Design review of a nanobody against a Streptomyces peptidoglycan binding-like domain

The starting design was a 122-residue nanobody (VHH), modelled against a helical stretch and the neighbouring loops of a peptidoglycan binding-like domain-containing protein from Streptomyces. All structures and binding outcomes described here were computed, not measured.

Target sequence: MPPPPAAKDPRCPTPVPPAPLAPTLRYGDSGAEVEKLQRLLAARGVYSGKFDGKYGTRTENAVSTFQWQNDIEGDDWGVYGPATRRALEG

Starting design: EVQLQASGGGFVQPGGSLRLSCAASGAISSDGLMGWFRQAPGKEREFVSAIKSRRRIIHYYADSVKGRFTISRDNSKNTVYLQMNSLRAEDTATYYCAWIVPVGGDYMEIYWGQGTQVTVSS

Predicted complex (target, then binder):
């Protein structure tokens, strides 16, 4: 599995606007919301990786599997958006 | 065994359209998705679009192509299509048809077809 392309450049991956209450999470994101997601996915039996708060390939695949199993519409494949969040957390 | 044959690539000016086709042969099950990935030179292969037909038809799109690309399927021919409109230079890539099978939890199998080249240049 090749490493991701270098995001070593500090060129503004972080926009300034206030975060929405329930942000969309995707490959490359990190933080407490990703760790919470990983724990929720593990509770559903689709995630077996570390709860490291890093949205890597395993987290992305688990989100994709959840979307496939539950016929989720409206979010990108492998992206934890509003529709997937509603189904997982609602 | 499964073989995927992609076609429809070509040279097009920005703003133009192309329609890709992917014909599958062999034992394709309804347990996965058929779709498209693309790879530009020097970049990693990335997801473009997929269609699921297991219980209901569901269409998936990468953010970068939403509103411009449309995926569809002809089940009688076991063929999927990708209609690409409003093409941009950054859509230039080799496009690969794929059969995507979630096999367990956080693991997926992807069966690749041969690529078809799409070049968007003025």
């Amino acid at each position: 599995m090749p490493p991701p392309p270098a995001a070593k450049d500090p060129r503004c991956p972080t926009p300034v606007p206030p975060a929405p209450l329930a942000p969309t999470l995707r490959y490359g994101d990190s933080g407490a919301e990703v760790e919470k997601l990983q724990r929720l996915l593990a509770a559903r039996g689709v995630y077996s990786g570390k709860f490291d708060g890093k949205y890597g390939t395993r987290t992305e695949n688990a989100v994709s599997t959840f979307q496939w199993q539950n016929d989720i519409e409206g979010d990108d494949w492998g992206v934890y958006g509003p529709a997937t969040r509603r189904a997982l957390e609602g | 065994e499964v073989q995927l044959q992609a076609s429809g690539g070509g040279f097009v000016q920005p703003g133009g359209s192309l329609r890709l086709s992917c014909a599958a042969s062999g034992a394709i099950s309804s347990d996965g998705l058929m779709g498209w990935f693309r790879q530009a030179p020097g970049k990693e292969r990335e997801f473009v679009s997929a269609i699921k037909s297991r219980r209901r038809i569901i269409h998936y799109y990468a953010d970068s192509v939403k509103g411009r690309f449309t995926i569809s399927r002809d089940n009688s021919k076991n063929t999927v299509y990708l209609q690409m409109n409003s093409l941009r230079a950054e859509d230039t890539a080799t496009y690969y048809c794929a059969w995507i099978v979630p096999v367990g939890g956080d693991y997926m199998e992807i069966y690749w077809g041969q690529g078809t080249q799409v070049t968007v240049s003025s």

Residues are numbered sequentially along each chain, not by an antibody scheme. The binder's CDR1 lay against target Trp68 and Trp77, and its framework residues Phe47 and Tyr60 also packed against Trp77. In CDR2, Lys52, Arg55 and Arg56 faced the acidic target residues Asp71 and Glu73. CDR3 ran along the target helix bearing Asn61 and Thr65 and reached the loop from Val46 to Ser48. Every change was made in the binder, on the current lead, meaning the best design up to that point.

1. With isoleucine in place of Leu33 in CDR1, the design underperformed the starting design in predicted binding. Leu33 had packed against both target Trp68 and Trp77, and the variant could not be placed with confidence. Isoleucine is equally large but branches closer to the backbone, so shape was probably the difficulty.

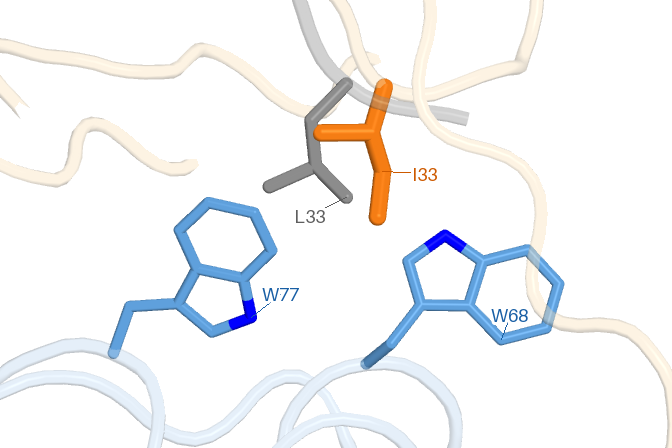
Isoleucine in place of Leu33 beside target Trp68 and Trp77, with the old side chain gray, the new one orange and target residues blue. Throughout, dashed lines are the polar contacts of just the one model drawn; the text counts only contacts that most of the models share.

2. Putting leucine in place of Gly105 in CDR3 resulted in a predicted loss of binding. The glycine backbone had hydrogen-bonded to target Thr65, and no reliable pose emerged with leucine. A bulky side chain may have crowded this close approach or disfavored a backbone conformation that glycine adopts easily.

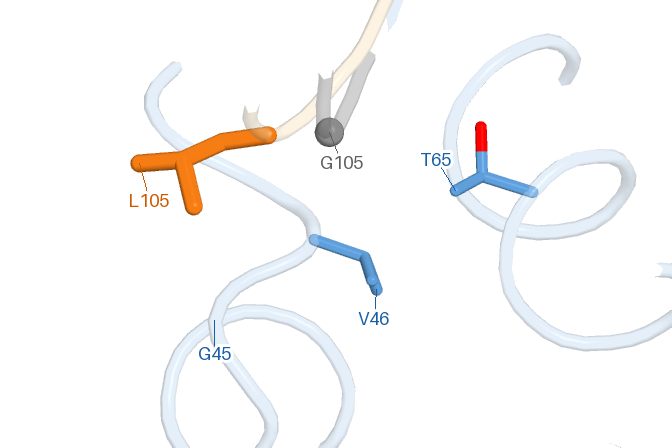
Leucine in place of Gly105, with target Gly45, Val46 and Thr65.

3. Per the model, serine in place of Arg54 in CDR2 probably did not alter affinity for the target. Arginine had rested against target Trp68, whereas serine only grazed target Asp71. The long side chain and its charge apparently added little on balance, and the change was not kept.

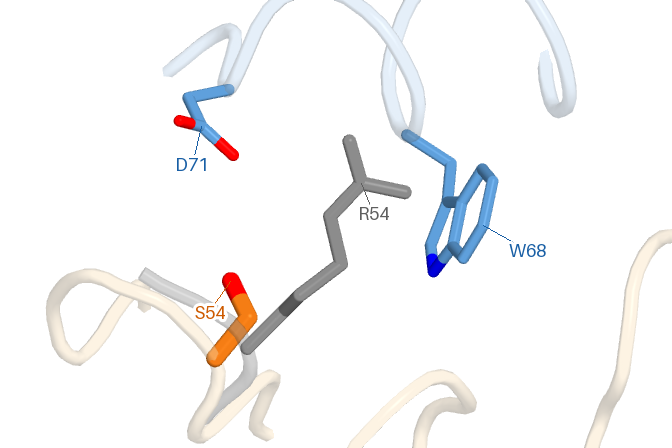
Serine in place of Arg54, with target Trp68 and Asp71.

4. Threonine in place of Asp31 in CDR1, together with valine in place of Ile58 in CDR2, was predicted to be affinity-neutral. Position 31 exchanged a backbone hydrogen bond to target Trp68 for packing against it. The shorter valine still met target Glu73 but no longer packed against Asp71. Both effects may have been small, or they may have cancelled, and neither change was kept.

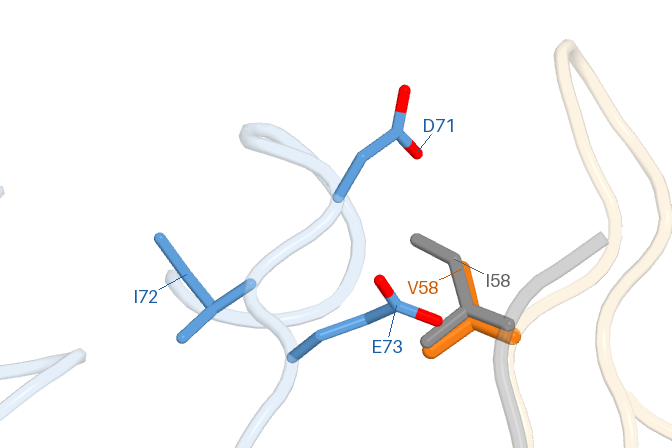
Valine in place of Ile58, with target Asp71, Ile72 and Glu73.

5. Per the model, phenylalanine in place of Asp31 probably enhanced recognition of the target. Where aspartate had offered target Trp68 a backbone hydrogen bond, phenylalanine packed against it. An aromatic ring plausibly suited the broad indole surface better than a carboxylate, which is costly to draw out of water. This design became the current lead.

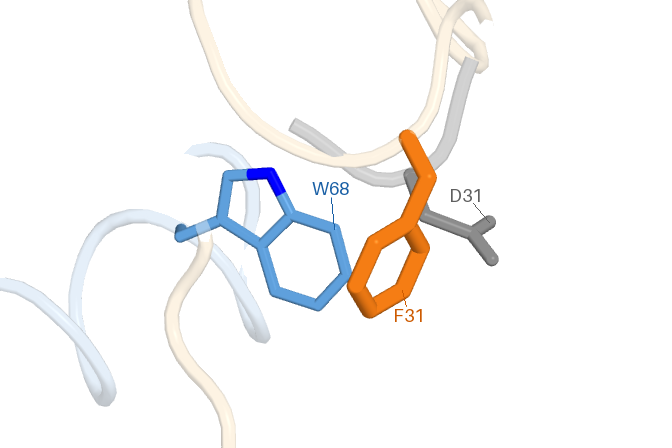
Phenylalanine in place of Asp31, with target Trp68.

6. The design with phenylalanine in place of Met108 in CDR3 fell short of the current lead in computed binding. In that lead, methionine lay against target Asn61, Ser64, Thr65 and Trp77. The variant had no dependable pose, perhaps because a rigid ring could not follow a surface that the flexible methionine fitted.

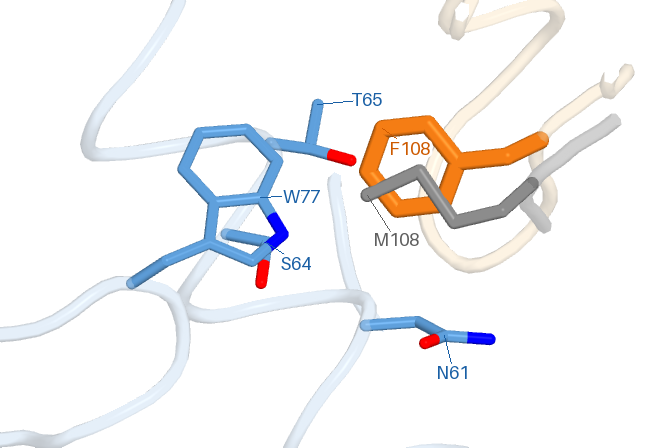
Phenylalanine in place of Met108, with target Asn61, Ser64, Thr65 and Trp77.

7. When the binder took on leucine in place of Gly32 in CDR1 and lysine in place of Pro102 in CDR3, the result was a large predicted loss of binding. Gly32 had brushed target Trp68 and Pro102 had packed against it, while the variant's placement was uncertain. Crowding near the tryptophan or loss of proline's rigidity could have been responsible, but the changes were not separated.

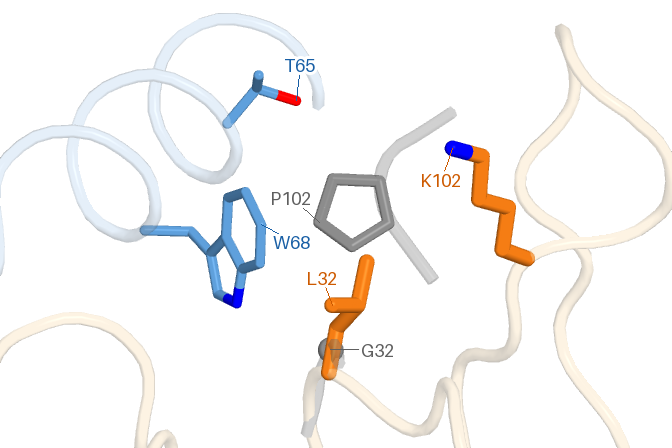
Lysine in place of Pro102 and leucine in place of Gly32, laid onto the earlier design's pose, with target Thr65 and Trp68.

8. Per the model, serine in place of Gly105 with phenylalanine in place of Met108 probably lowered affinity. Both original residues had contacted target Thr65, and the new design could not be positioned reliably. Phe108 alone had produced a similar setback in design 6, so this result said little about serine.

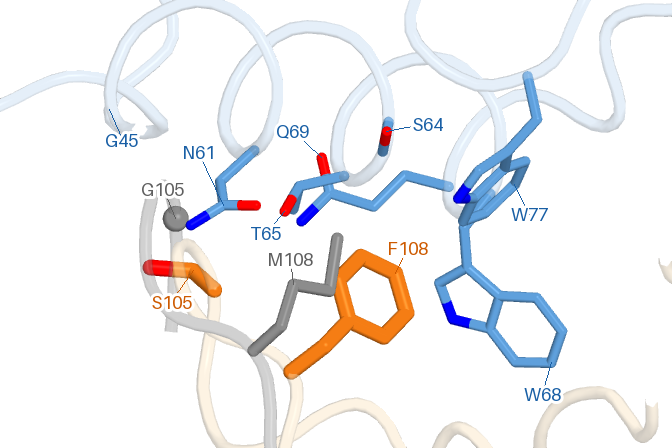
Phenylalanine in place of Met108 and serine in place of Gly105, with target residues including Asn61, Ser64, Thr65 and Trp77.

9. Glutamine in place of Arg54, combined with valine in place of Tyr107 in CDR3, was computed to be affinity-enhancing. Glutamine only skimmed target Trp68, where arginine had packed, and valine was as marginal a neighbour of target Asn61 as tyrosine had been. The contacts did not explain the gain or show which change supplied it. Both joined Phe31 in the current lead.

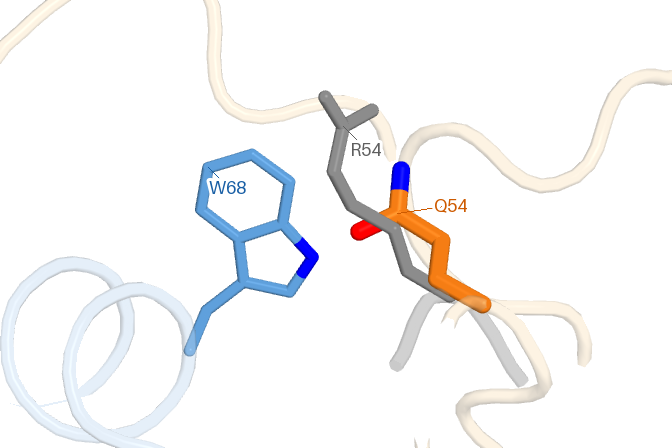
Glutamine in place of Arg54, with target Trp68.

10. Per the model, phenylalanine in place of Met108, now made on the updated lead, probably impaired recognition severely. Methionine had still been lying against target Asn61, Ser64, Thr65 and Trp77, and the ring again left no trustworthy pose. The repeat on a different background strengthened the inference that phenylalanine fitted this site poorly.

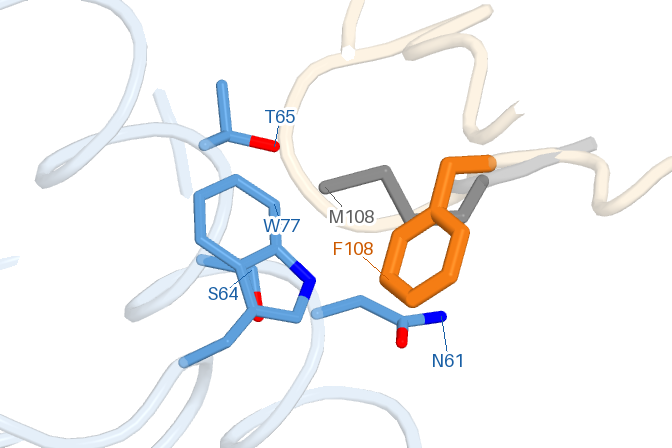
Phenylalanine in place of Met108, beside target Asn61, Ser64, Thr65 and Trp77.

11. The design with aspartate in place of Phe31 and glycine in place of Asp106 in CDR3 greatly underperformed the current lead in predicted binding. Asp106 had formed a salt bridge with target Arg58, hydrogen-bonded to target Val46, Ser48 and Asn61, and packed against target Tyr47, Arg58 and Ala62. The variant found no convincing placement. Removing so well connected a carboxylate was probably costly, although the design also undid the favorable change at position 31.

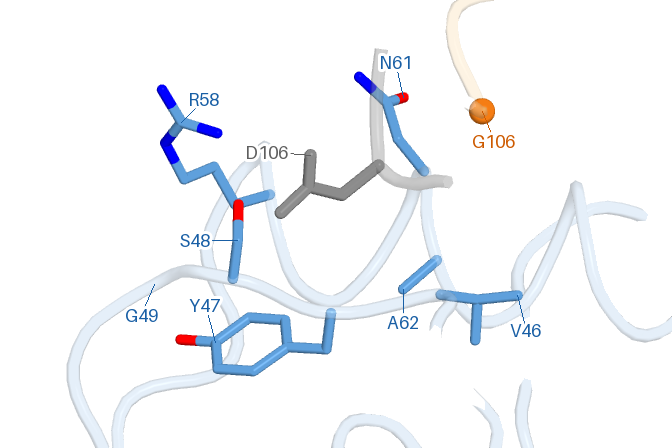
Glycine in place of Asp106, laid onto the earlier design's pose, with target residues including Val46, Ser48, Arg58 and Asn61.

12. Introducing tyrosine in place of Asp106 and leucine in place of Met108 resulted in a large loss of modelled binding. The pose was too uncertain to yield new contacts. Tyrosine lacks the charge that had paired with target Arg58, and branched leucine may have fitted the target helix less well than methionine. Either change could have driven the loss.

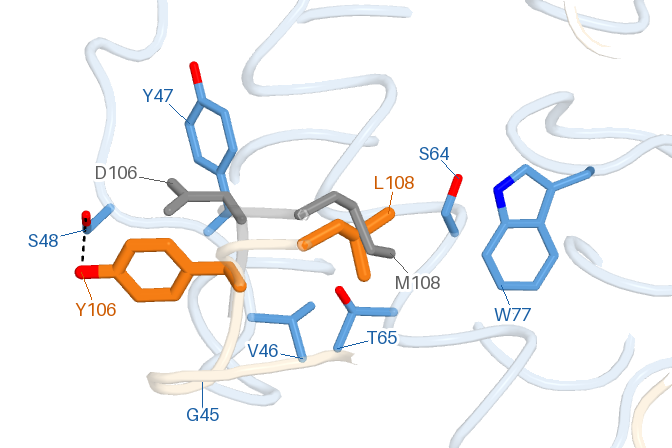
Tyrosine in place of Asp106 and leucine in place of Met108, with target residues including Val46, Ser48, Ser64 and Trp77.

13. Per the model, threonine in place of Ile58 probably lowered affinity for the target. Threonine kept the packing against target Asp71 and Glu73, but the salt bridges from binder Arg56 to target Glu73 and from binder Lys66 to target Asp76 disappeared. New hydrogen bonds to target Gln67, Glu73 and Gly74 apparently did not compensate. The smaller, more polar residue may have shifted how this face met the acidic loop.

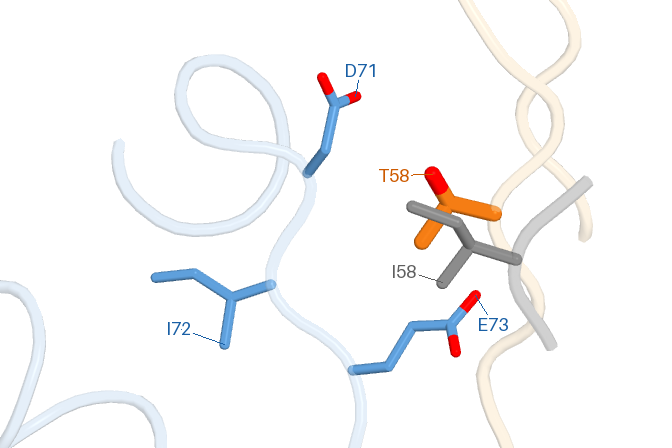
Threonine in place of Ile58, with target Asp71, Ile72 and Glu73.

14. Aspartate in place of Gly32 with glycine in place of Pro102 was predicted to be affinity-reducing. Aspartate found no stable partner, and proline's packing against target Trp68 dwindled to a light touch with glycine. Among other shifts, binder Met108 lost its packing against target Thr65. A looser CDR3 and an unpaired charge were both plausible causes.

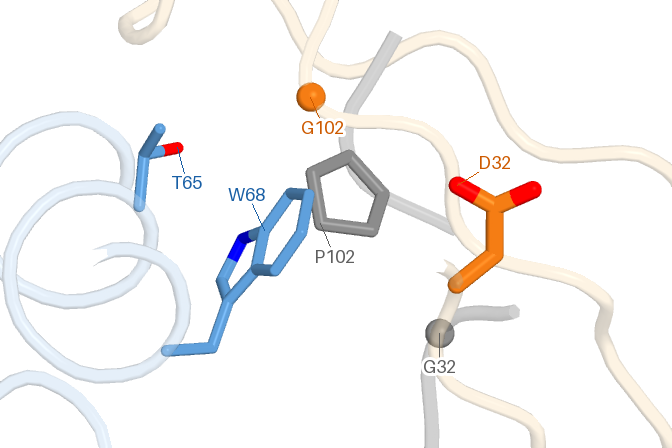
Glycine in place of Pro102 and aspartate in place of Gly32, with target Thr65 and Trp68.

15. Per the model, tryptophan in place of Leu33 probably enhanced recognition by a wide margin. The indole kept contact with target Trp68 and Trp77 and also reached Ser64. Binder Phe37 and Ala50 now packed against target Trp77, and the backbone of binder Gly32 hydrogen-bonded to target Trp68, although binder Lys52, Tyr60 and Asp63 gave up hydrogen bonds. The larger, flat side chain likely filled the space by the target tryptophans better than leucine or isoleucine could. This design became the current lead.

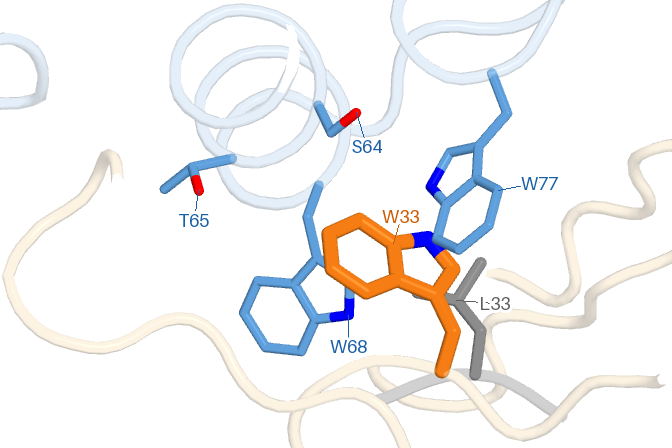
Tryptophan in place of Leu33, with target Ser64, Thr65, Trp68 and Trp77.

16. The design with methionine in place of Lys52 in CDR2 fell far below the current lead in expected binding. Lysine had lain along target Trp68 while forming a salt bridge with target Asp71, and the variant had no well-defined pose. Methionine has similar reach but no charge, which pointed to the salt bridge as the important loss.

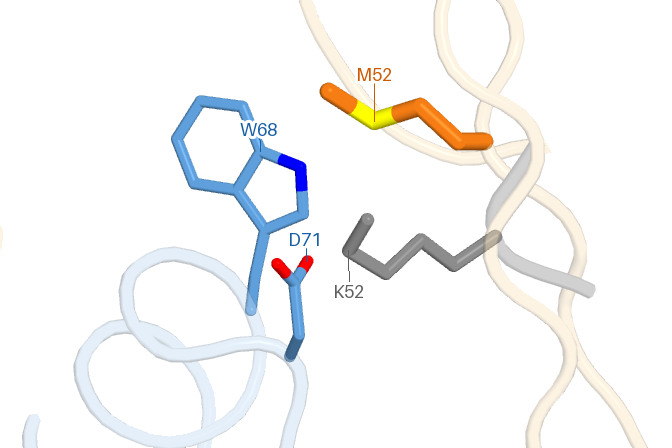
Methionine in place of Lys52, with target Trp68 and Asp71.

17. Putting glutamate in place of Gly104 in CDR3 produced essentially no change in predicted binding. Either residue made only glancing contact with target Gly45 and Val46, so the added side chain probably faced solvent. The current lead kept its glycine.

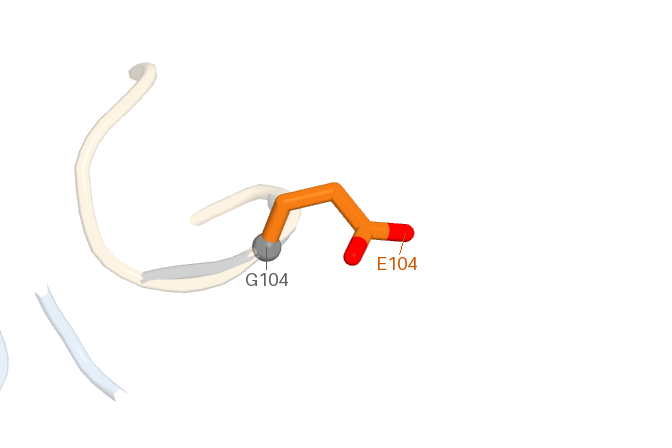
Glutamate in place of Gly104, with no target residue close enough to be drawn.

18. Per the model, isoleucine in place of Gln54 with arginine in place of Gly105 probably lowered affinity sharply. Isoleucine packed against target Trp68, as glutamine did in the current lead. Arginine kept the backbone hydrogen bond to target Thr65 and added contacts with target Gly45 and Val46. However, binder Asp106 lost its backbone hydrogen bond to target Val46, and binder Ala50 lost its packing against target Trp77. Arginine may have unsettled its neighbour despite making more contacts itself, though its effect was not isolated.

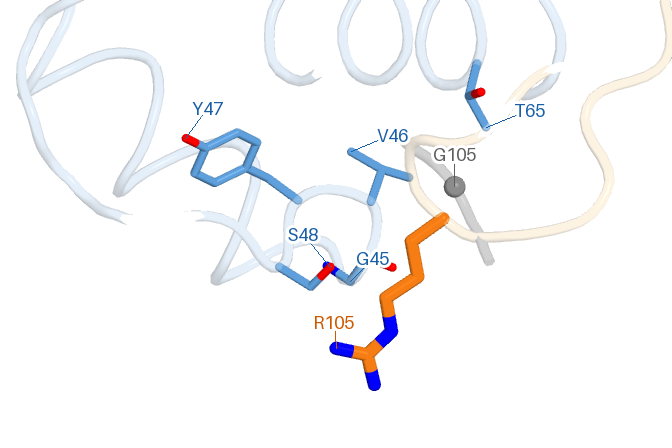
Arginine in place of Gly105, with target Gly45, Val46, Tyr47, Ser48 and Thr65.

19. Per the model, tyrosine in place of Gly104 probably left recognition intact. Tyrosine, like glycine, only grazed target Gly45 and Val46, and binder Phe37 lost its packing against target Trp77 without evident cost. Tolerance of both a ring and an acid suggested that this position lay at the edge of the interface. The change was not kept.

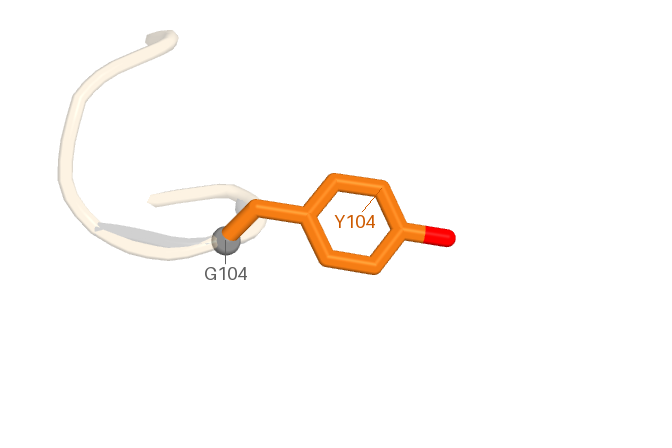
Tyrosine in place of Gly104, with no target residue near enough to be shown.

The best design overall was design 15, which carried phenylalanine in place of Asp31, tryptophan in place of Leu33, glutamine in place of Arg54 and valine in place of Tyr107. It was predicted to bind far better than the starting design, and its interface was modelled with confidence.

Final design: EVQLQASGGGFVQPGGSLRLSCAASGAISSFGWMGWFRQAPGKEREFVSAIKSQRRIIHYYADSVKGRFTISRDNSKNTVYLQMNSLRAEDTATYYCAWIVPVGGDVMEIYWGQGTQVTVSS

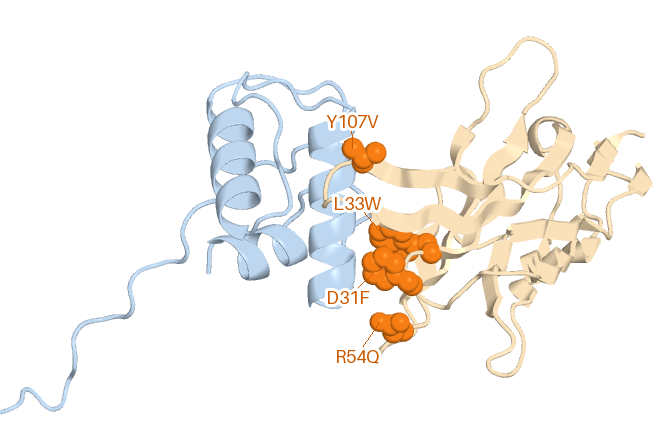
The whole final complex, with the target pale blue, the binder pale orange and the side chains that differ from the start as orange spheres.

Above all, the predictions favored aromatic packing around target Trp68 and Trp77. Binder Trp33 met both and gave the largest gain, Phe31 added cover on Trp68, and binder Phe37, Phe47, Ala50, Tyr60 and Ile100 gathered around Trp77. Opposite the target's acidic loop, they favored a positive charge at binder position 52 and isoleucine over threonine at 58, with binder Arg55, Arg56 and Lys66 supplying further salt bridges whose importance went untested. In CDR3 they favored glycine at 105, aspartate at 106 facing target Ser48 and Arg58, and flexible methionine at 108, although in the final design that methionine packed only against target Asn61. Binder position 104 tolerated very different side chains, and position 54 did not need its charge.

The changes to avoid, on these predictions, were isoleucine at 33, loss of the charge at 52, threonine at 58, a bulky residue at 105 and phenylalanine at 108. Every design that replaced binder Gly32, Pro102 or Asp106 also lost predicted binding, so keeping them appeared the safer course, though each was changed only alongside another residue.